Mutating a nanobody against a bacterial glutaredoxin domain

The target was a glutaredoxin domain-containing protein from Bacteria; glutaredoxins are small proteins that help reduce disulfide bonds.

Target sequence: MKKVEVYYATYCPYSIKALKMLDEKGIEYKSYAIDDDEDKLREKLGEYYKIEGKVTVPQIIVDNKRIGGYDDIKKLDEEGRFDEIFLG

The binder was a nanobody, a single antibody domain that usually grips its target through three loops, CDR1, CDR2 and CDR3.

Starting nanobody sequence: QVQLQESGGGLVQPGGSLRLSCAASGSIFSDSILGWYRQPPGKQREWVATINAIRVTQYADSVKGRFAISRDNAKNTVYLQMNDLKPEDTAVYYCNAEFGSGDSWGQGTQVTVSS

Predicted complex (target, then binder):
């Protein structure tokens, strides 16, 4: 099983869309809401994953590799590559 | 491949404190999700706390405010500081390290809270 982590904000529509897509695909994941500590968590994400510029949510991580946000997993699905990345 | 060894368990009075340690062998500790689980007498193993690679922590409701998980990546060690211990915290405590395609478990350390 792939290790999947999602950082999200409860008010963010793209975060909610990403979580719903993972649920619909039957993907097990750990999720972390950043709402209560946004500045600190965005900084940690940027430092650890080497994100240049503004750190957005959601951030989807598979086996310690940053995949990106909602648009990135949507593109993977449209290309037929979602299962390769998330299920292996 | 990766071995985990817990230490720091023992007998303690209610209201007391213990610090559990879990030492790992292996090279990918810093990228792992680390956790503590416990198995009370006659019950199923239950989750206690986790800390991920960027040090986001999560706790079971029953231990929030009393327990603190931390990691020292230089020593390949995860800790569980347990304060204000209660008889219901009596259990064998296991550490867990979750890596990409698998995970590892320690052998467990007994914590007994009794007057």
């Amino acid at each position: 099983m792939k290790k999947v982590e999602v950082y999200y904000a409860t008010y963010c529509p793209y975060s909610i869309k990403a979580l719903k897509m993972l649920d619909e695909k039957g993907i097990e994941y750990k999720s972390y809401a950043i709402d209560d500590d946004e500045d600190k968590l965005r900084e940690k994400l940027g430092e650890y994953y080497k994100i240049e510029g503004k750190v957005t949510v959601p951030q989807i991580i598979v086996d310690n590799k940053r995949i990106g946000g909602y648009d990135d997993i949507k593109k993977l699905d449209e290309e037929g590559r979602f299962d390769e990345i998330f299920l292996g | 491949q990766v071995q985990l060894q817990e230490s720091g368990g023992g007998l303690v009075q209610p209201g007391g404190s213990l610090r559990l340690s879990c030492a790992a062998s292996g090279s990918i500790f810093s990228d792992s999700i680390l956790g503590w689980y416990r198995q009370p007498p006659g019950k199923q193993r239950e989750w206690v706390a986790t800390i991920n690679a960027i040090r986001v922590t999560q706790y079971a409701d029953s231990v929030k405010g009393r327990f603190a998980i931390s990691r020292d990546n230089a020593k390949n060690t995860v800790y569980l500081q347990m304060n204000d211990l209660k008889p219901e915290d009596t259990a064998v405590y296991y550490c867990n390290a979750e890596f990409g395609s698998g995970d590892s478990w320690g052998q467990g350390t007994q914590v007994t809270v009794s007057s």

Both the complexes and their binding outcomes were computed, never measured. Residues were numbered sequentially along each chain.

In its modelled pose, the starting nanobody leaned mostly on CDR1 and CDR2. In CDR2, Ile54 nestled among Tyr7, Leu45 and Tyr48 of the target, with Ala53 beside it, also against target Tyr48. Val56 rested on target Tyr32, Gln58 packed there too and hydrogen-bonded to the backbone of target Ser31, and Asn52 hydrogen-bonded to target Glu5, Tyr7 and Tyr32. In CDR1, Asp31 hydrogen-bonded to target Tyr48, while Ile33 covered target Lys3, Glu5 and Lys30. From CDR3, Glu98 formed a salt bridge with target Lys30. The site was thus a mix of tyrosine rings, greasy side chains and lysines. This design was the first parent.

1. The first mutant, p.Ile54Thr + p.Val56Leu, changed two CDR2 residues, and is predicted to diminish binding sharply. In the parent, Ile54 sat among target Tyr7, Leu45 and Tyr48, and Val56 lay on target Tyr32. With Thr54 and Leu56 in place, the model gave no dependable placement for the nanobody. Thr is more polar than Ile, so it may have suited that greasy pocket less well, but the two mutations were not separated. The parent stayed.

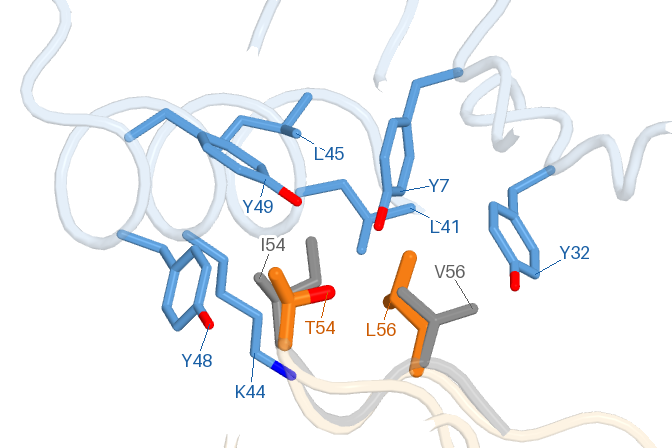
Close-up of p.Ile54Thr + p.Val56Leu laid onto the parent's pose, old side chains gray, new ones orange, and target residues Tyr7, Tyr32, Leu41, Lys44, Leu45, Tyr48 and Tyr49 blue. Each close-up shows one of several predicted models, with close polar atoms joined by dashes; a bond that most other predictions lack is treated as absent in the text.

2. Next came p.Ser32Asn + p.Ile33Ala + p.Gly100Gln, two mutations in CDR1 and one in CDR3. Predicted affinity falls steeply. Ser32 had only brushed target Lys3, and Gly100 had made passing contact with target Met1, Lys2, Lys3 and Asp63. Ile33 had done more, covering target Lys3, Glu5 and Lys30. The mutant's pose could not be trusted. Ala33 has much less side chain to offer than Ile, which may have mattered, though the three mutations came as a set. The parent was kept.

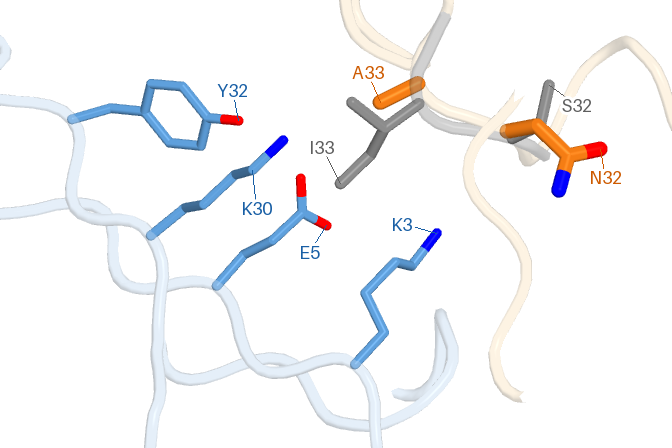
Close-up of p.Ser32Asn and p.Ile33Ala, with target residues Lys3, Glu5, Lys30 and Tyr32.

3. The mutant p.Ile33Lys + p.Ala53Val + p.Val56Phe altered one CDR1 and two CDR2 residues, and is predicted to improve binding. Phe56 kept Val56's contact with target Tyr32 and added target Leu41. Val53 still packed against target Tyr48, as Ala53 had. Lys33 stood near target Lys30, a pairing of like charges that should not help by itself. The nanobody also shifted: Ile54 now reached target Lys44 and Arg55 came near that same lysine, while Asn52 lost its hydrogen bond to target Glu5 and its packing on target Tyr32, and Asp31 lost its backbone hydrogen bond to target Asn64. The larger, aromatic Phe56 is one plausible source of the gain, but no single mutation can be credited. All three were carried forward in the new parent.

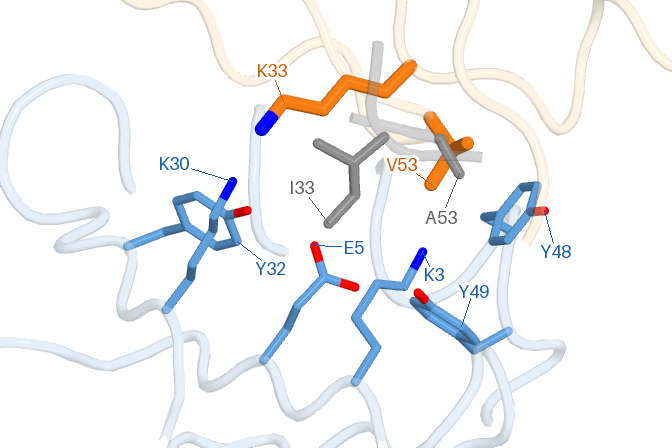
Close-up of p.Ile33Lys and p.Ala53Val, with target residues Lys3, Glu5, Lys30, Tyr32, Tyr48 and Tyr49.

4. With p.Asp31Gln + p.Asn52Ile + p.Ile54Lys, spanning CDR1 and CDR2, predicted binding is far weaker. The parent's Asp31 hydrogen-bonded to target Tyr48, Asn52 did so to target Tyr7, and Ile54 filled the space between target Tyr7, Lys44, Leu45 and Tyr48. None of these contacts could be followed into the mutant, whose pose was unreliable. An Ile side chain cannot hydrogen-bond, so the Asn52 link to target Tyr7 was probably forfeited; how much each mutation cost is unknown. The parent held.

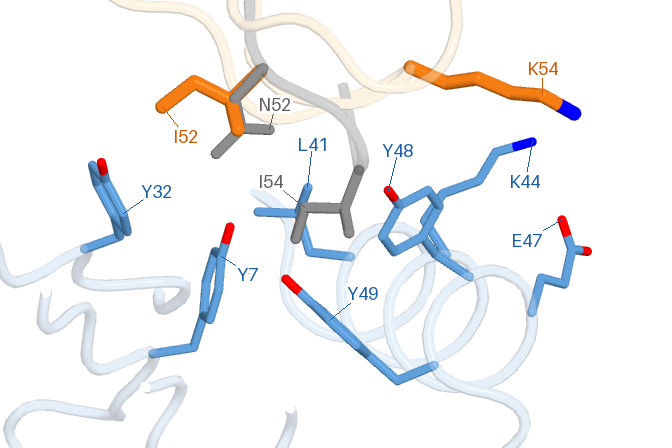
Close-up of p.Asn52Ile and p.Ile54Lys laid onto the parent's pose, with target residues Tyr7, Tyr32, Leu41, Lys44, Glu47, Tyr48 and Tyr49.

5. Three neighbors in CDR2 changed together in p.Val53Ala + p.Ile54Leu + p.Arg55Lys: a large predicted loss. Val53 had packed on target Tyr48, Ile54 on target Tyr7, Lys44, Leu45 and Tyr48, and Arg55 along target Lys44 despite their like charges. The mutant settled into no convincing pose. Lys55 would have kept a positive charge facing target Lys44, so that mutation offered no obvious relief, but this trio alone cannot show which change did the harm. The parent was unchanged.

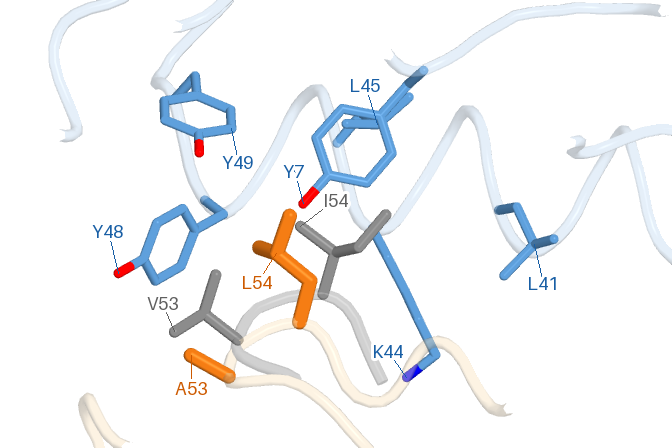
Close-up of p.Val53Ala and p.Ile54Leu, with target residues Tyr7, Leu41, Lys44, Leu45, Tyr48 and Tyr49.

6. One of those mutations was then made alone: p.Val53Ala, in CDR2. It is predicted to impair binding severely. Val53 had packed on target Tyr48, and with Ala53 the pose again became untrustworthy. Ala is smaller and probably covers the tyrosine less fully. Yet the starting design carried Ala53 and still gave a defined interface, so the cost seems to depend on the surrounding residues. This mutation alone was enough to cause a large predicted loss, leaving the roles of Leu54 and Lys55 in the previous mutant open. The parent remained.

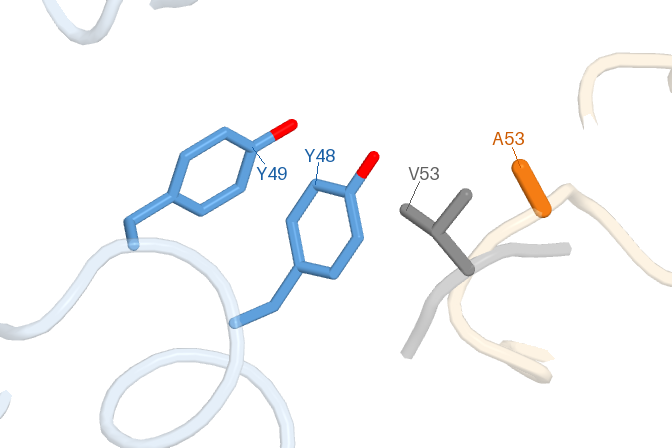
Close-up of p.Val53Ala, with target residues Tyr48 and Tyr49.

7. In CDR1, p.Ser30Trp is predicted to weaken binding. Ser30 had skimmed target Tyr48, and the far larger Trp30 did no more than that. The contacts therefore don't explain the loss; at most, they show that the added bulk found no packing on the target. The parent carried on.

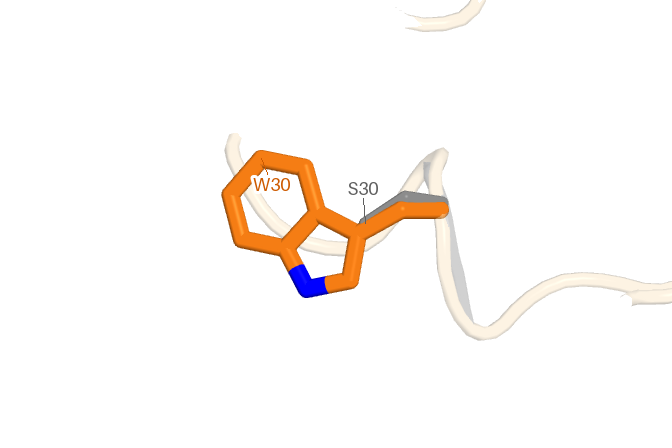
Close-up of p.Ser30Trp, with no target residue close enough to be drawn.

8. The mutant p.Phe56Val returned CDR2 position 56 to its starting residue, and predicted affinity falls heavily. Phe56 had packed on target Tyr32 and Leu41. Val56 still touched both, and target Tyr7 as well, so a list of contacts does not account for the drop. The likelier reason is quality of contact: Val is smaller and has no aromatic ring to set against target Tyr32. Phe56 stayed in the parent.

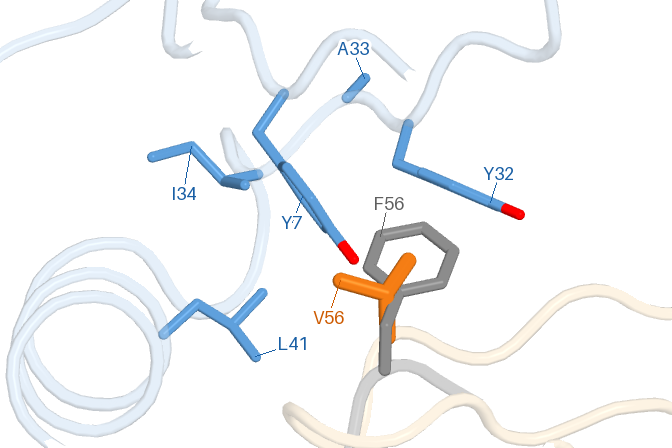
Close-up of p.Phe56Val, with target residues Tyr7, Tyr32, Ala33, Ile34 and Leu41.

9. For p.Asp31Thr, in CDR1, there is a predicted loss. Asp31 had hydrogen-bonded to target Tyr48; Thr31 merely grazed that tyrosine. Thr is uncharged and shorter in reach, and the missing hydrogen bond is a reasonable explanation. Asp31 was retained.

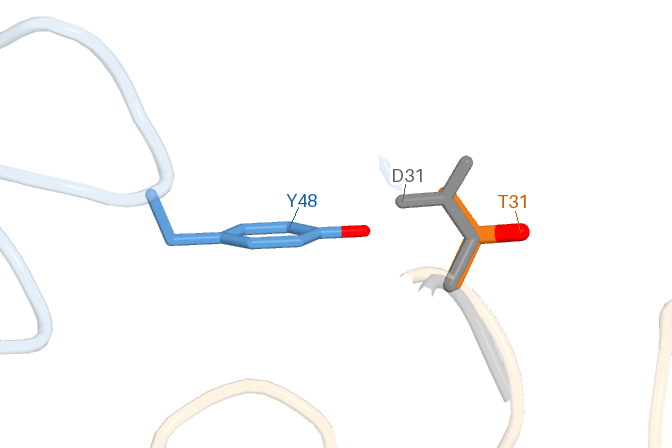
Close-up of p.Asp31Thr, with target residue Tyr48.

10. The pair p.Val53Leu + p.Arg55Ser, both in CDR2, is predicted to diminish binding. Leu53 still packed on target Tyr48, as Val53 had. Arg55 had lain along target Lys44, whereas Ser55 made only slight contact with it and with target Leu41. Ser removed the clash of like charges, but it is also much smaller, and lost packing may have outweighed that relief. Since the mutations came together, neither can be blamed alone. The parent stood.

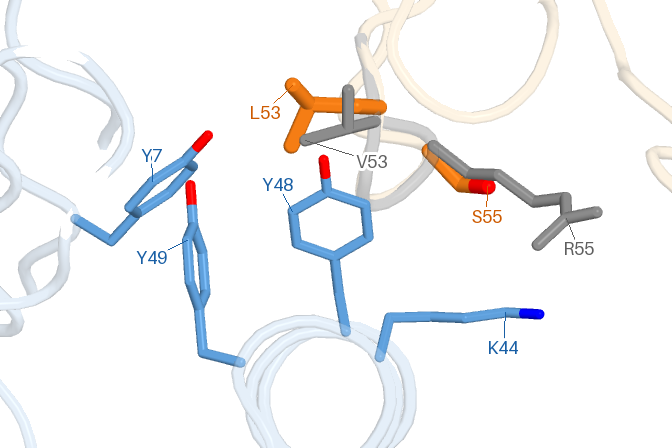
Close-up of p.Val53Leu + p.Arg55Ser, with target residues Tyr7, Lys44, Tyr48 and Tyr49.

11. At CDR2 position 56 again, p.Phe56Arg is predicted to cut binding drastically. Phe56 had covered target Tyr32 and Leu41; with Arg56, no reliable pose emerged. A charged side chain is probably a poor replacement for an aromatic one beside greasy Leu41. The parent was retained.

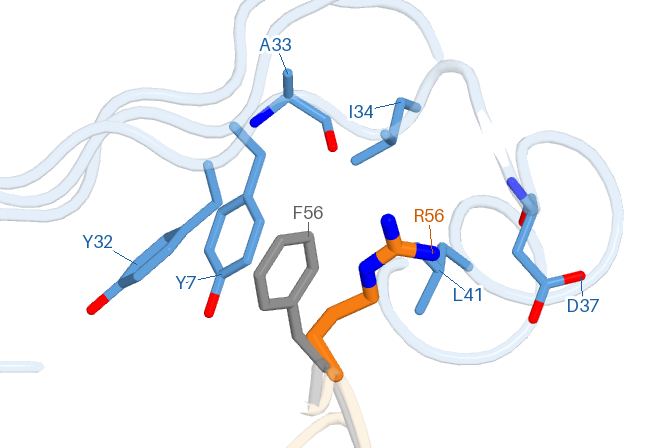
Close-up of p.Phe56Arg laid onto the parent's pose, with target residues Tyr7, Tyr32, Ala33, Ile34, Asp37 and Leu41.

12. The mutant p.Val53His, in CDR2, brought another large predicted loss. Val53's packing on target Tyr48 could not be traced in the mutant, because its placement was too uncertain. His is more polar than Val, which may make it less suited to this spot. Val53 remained.

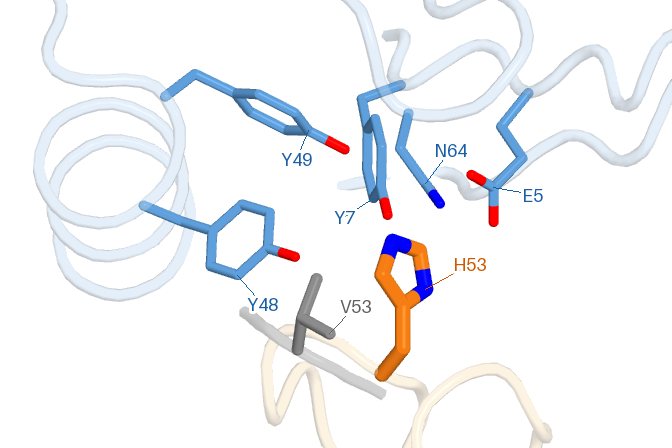
Close-up of p.Val53His, with target residues Glu5, Tyr7, Tyr48, Tyr49 and Asn64.

13. Then p.Phe56Ile + p.Gly100Phe joined a CDR2 mutation to one in CDR3, and predicted binding is much weaker. Ile56 touched target Tyr32 and Leu41, as Phe56 had, plus target Tyr7. Gly100 had no lasting contact, while Phe100 packed on target Asp63, and the backbone of neighboring Phe99 gained a hydrogen bond to target Lys3. More contacts, then, came with a worse outcome. Losing the aromatic ring at 56 may again be part of it, but the CDR3 mutation could have contributed. The parent was not replaced.

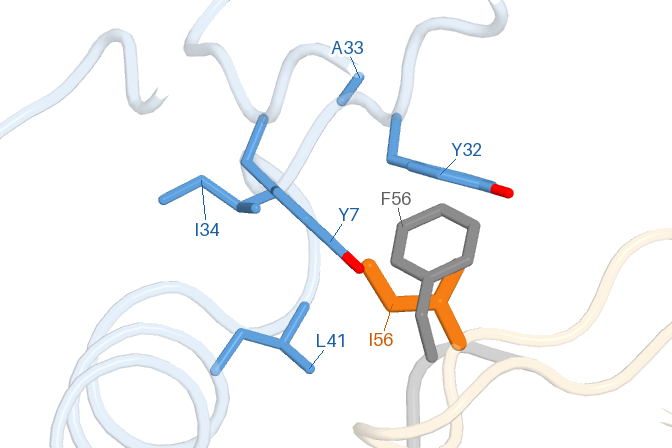
Close-up of p.Phe56Ile, with target residues Tyr7, Tyr32, Ala33, Ile34 and Leu41.

14. Charge was reversed in CDR2 by p.Arg55Glu, which is predicted to boost binding. Arg55 had packed on target Lys44 with like charges close together. Glu55 kept the packing and formed salt bridges with target Lys40 and Lys44. Swapping repulsion for attraction is the natural explanation, and here the mutation stood alone. Glu55 went into the new parent.

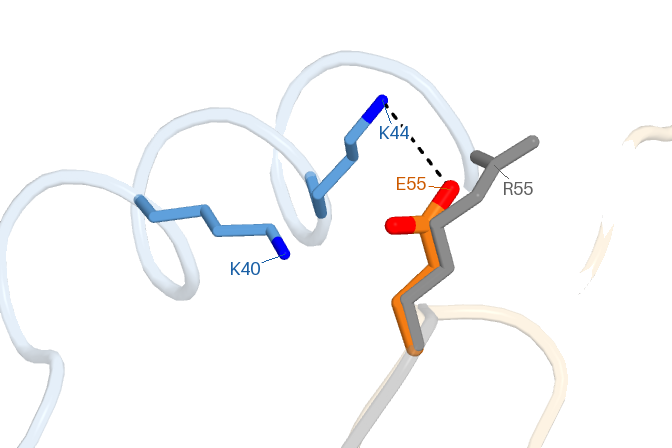
Close-up of p.Arg55Glu, with target residues Lys40 and Lys44.

15. The CDR2 mutation p.Ile54Trp is predicted to reduce binding severely. Ile54 had been packed among target Tyr7, Lys44, Leu45 and Tyr48, and Trp54 left the model without a credible pose. Trp is greasy too, but much larger, so it may simply not have fitted. The parent kept Ile54.

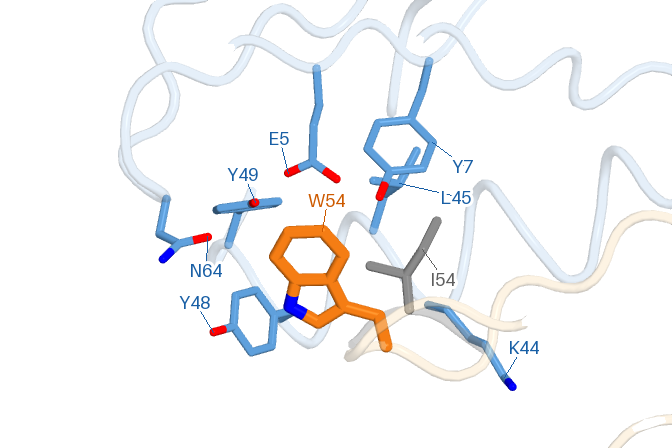
Close-up of p.Ile54Trp, with target residues Glu5, Tyr7, Lys44, Leu45, Tyr48, Tyr49 and Asn64.

16. Last, p.Ser30Arg + p.Asp103His paired a CDR1 mutation with one in CDR3: a predicted gain. Ser30 had only brushed target Tyr48, whereas Arg30 packed on it, though close to the like-charged target Lys50. Neither Asp103 nor His103 held any lasting contact with the target. The new packing by Arg30 is the visible change and may explain the gain, but a share for His103 can't be excluded. Both mutations were kept.

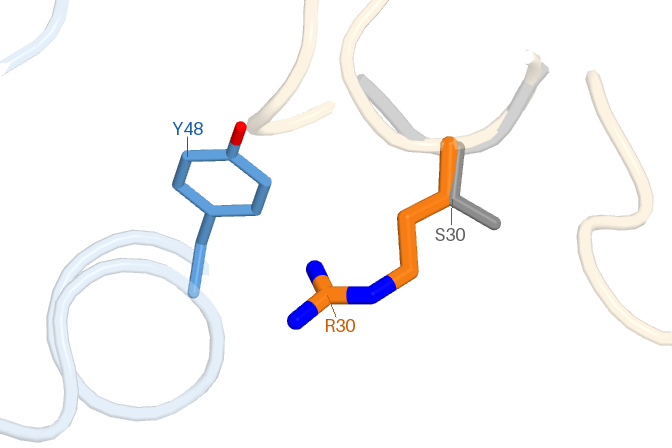
Close-up of p.Ser30Arg, with target residue Tyr48.

This last mutant was the best design overall, with predicted binding far stronger than the start's. It combined p.Ser30Arg, p.Ile33Lys, p.Ala53Val, p.Arg55Glu, p.Val56Phe and p.Asp103His.

Final nanobody sequence: QVQLQESGGGLVQPGGSLRLSCAASGSIFRDSKLGWYRQPPGKQREWVATINVIEFTQYADSVKGRFAISRDNAKNTVYLQMNDLKPEDTAVYYCNAEFGSGHSWGQGTQVTVSS

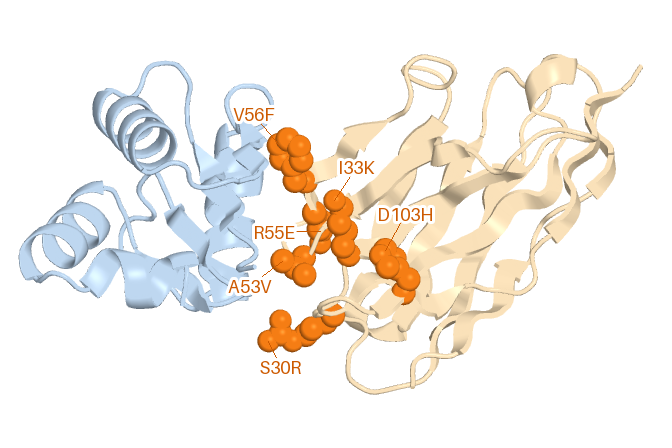
The whole final complex, with the target pale blue, the binder pale orange, and the side chains that differ from the start shown as orange spheres.

What does this target want from a binder? The predictions favor a CDR2 that presses a greasy, well-fitted surface onto target Tyr7, Tyr32, Leu41, Leu45 and Tyr48, with charge placed at the lysines alongside.

At 54, they favor keeping Ile: Trp alone was costly, and mutants containing Thr, Lys or Leu also fared badly, though always with other changes. At 56, they favor an aromatic Phe over Val or Arg, with Ile doubtful because it was tested only in a pair. At 53, Val is preferred to Ala or His in the improved design; Leu remains unresolved. At 55, a negative Glu suits target Lys44, and a positive residue there is best avoided.

In CDR1, Asp31 appears worth keeping for its hydrogen bond to target Tyr48, and Arg30 looks promising against the same ring, where Trp did not help. Lys33 arrived with a successful set but sits near target Lys30, so its own value is unclear. Asn52, which hydrogen-bonds to target Tyr7, was changed only within a losing set.

The broader lesson is that touching more residues did not guarantee a better prediction: size, aromaticity and charge had to suit the particular spot.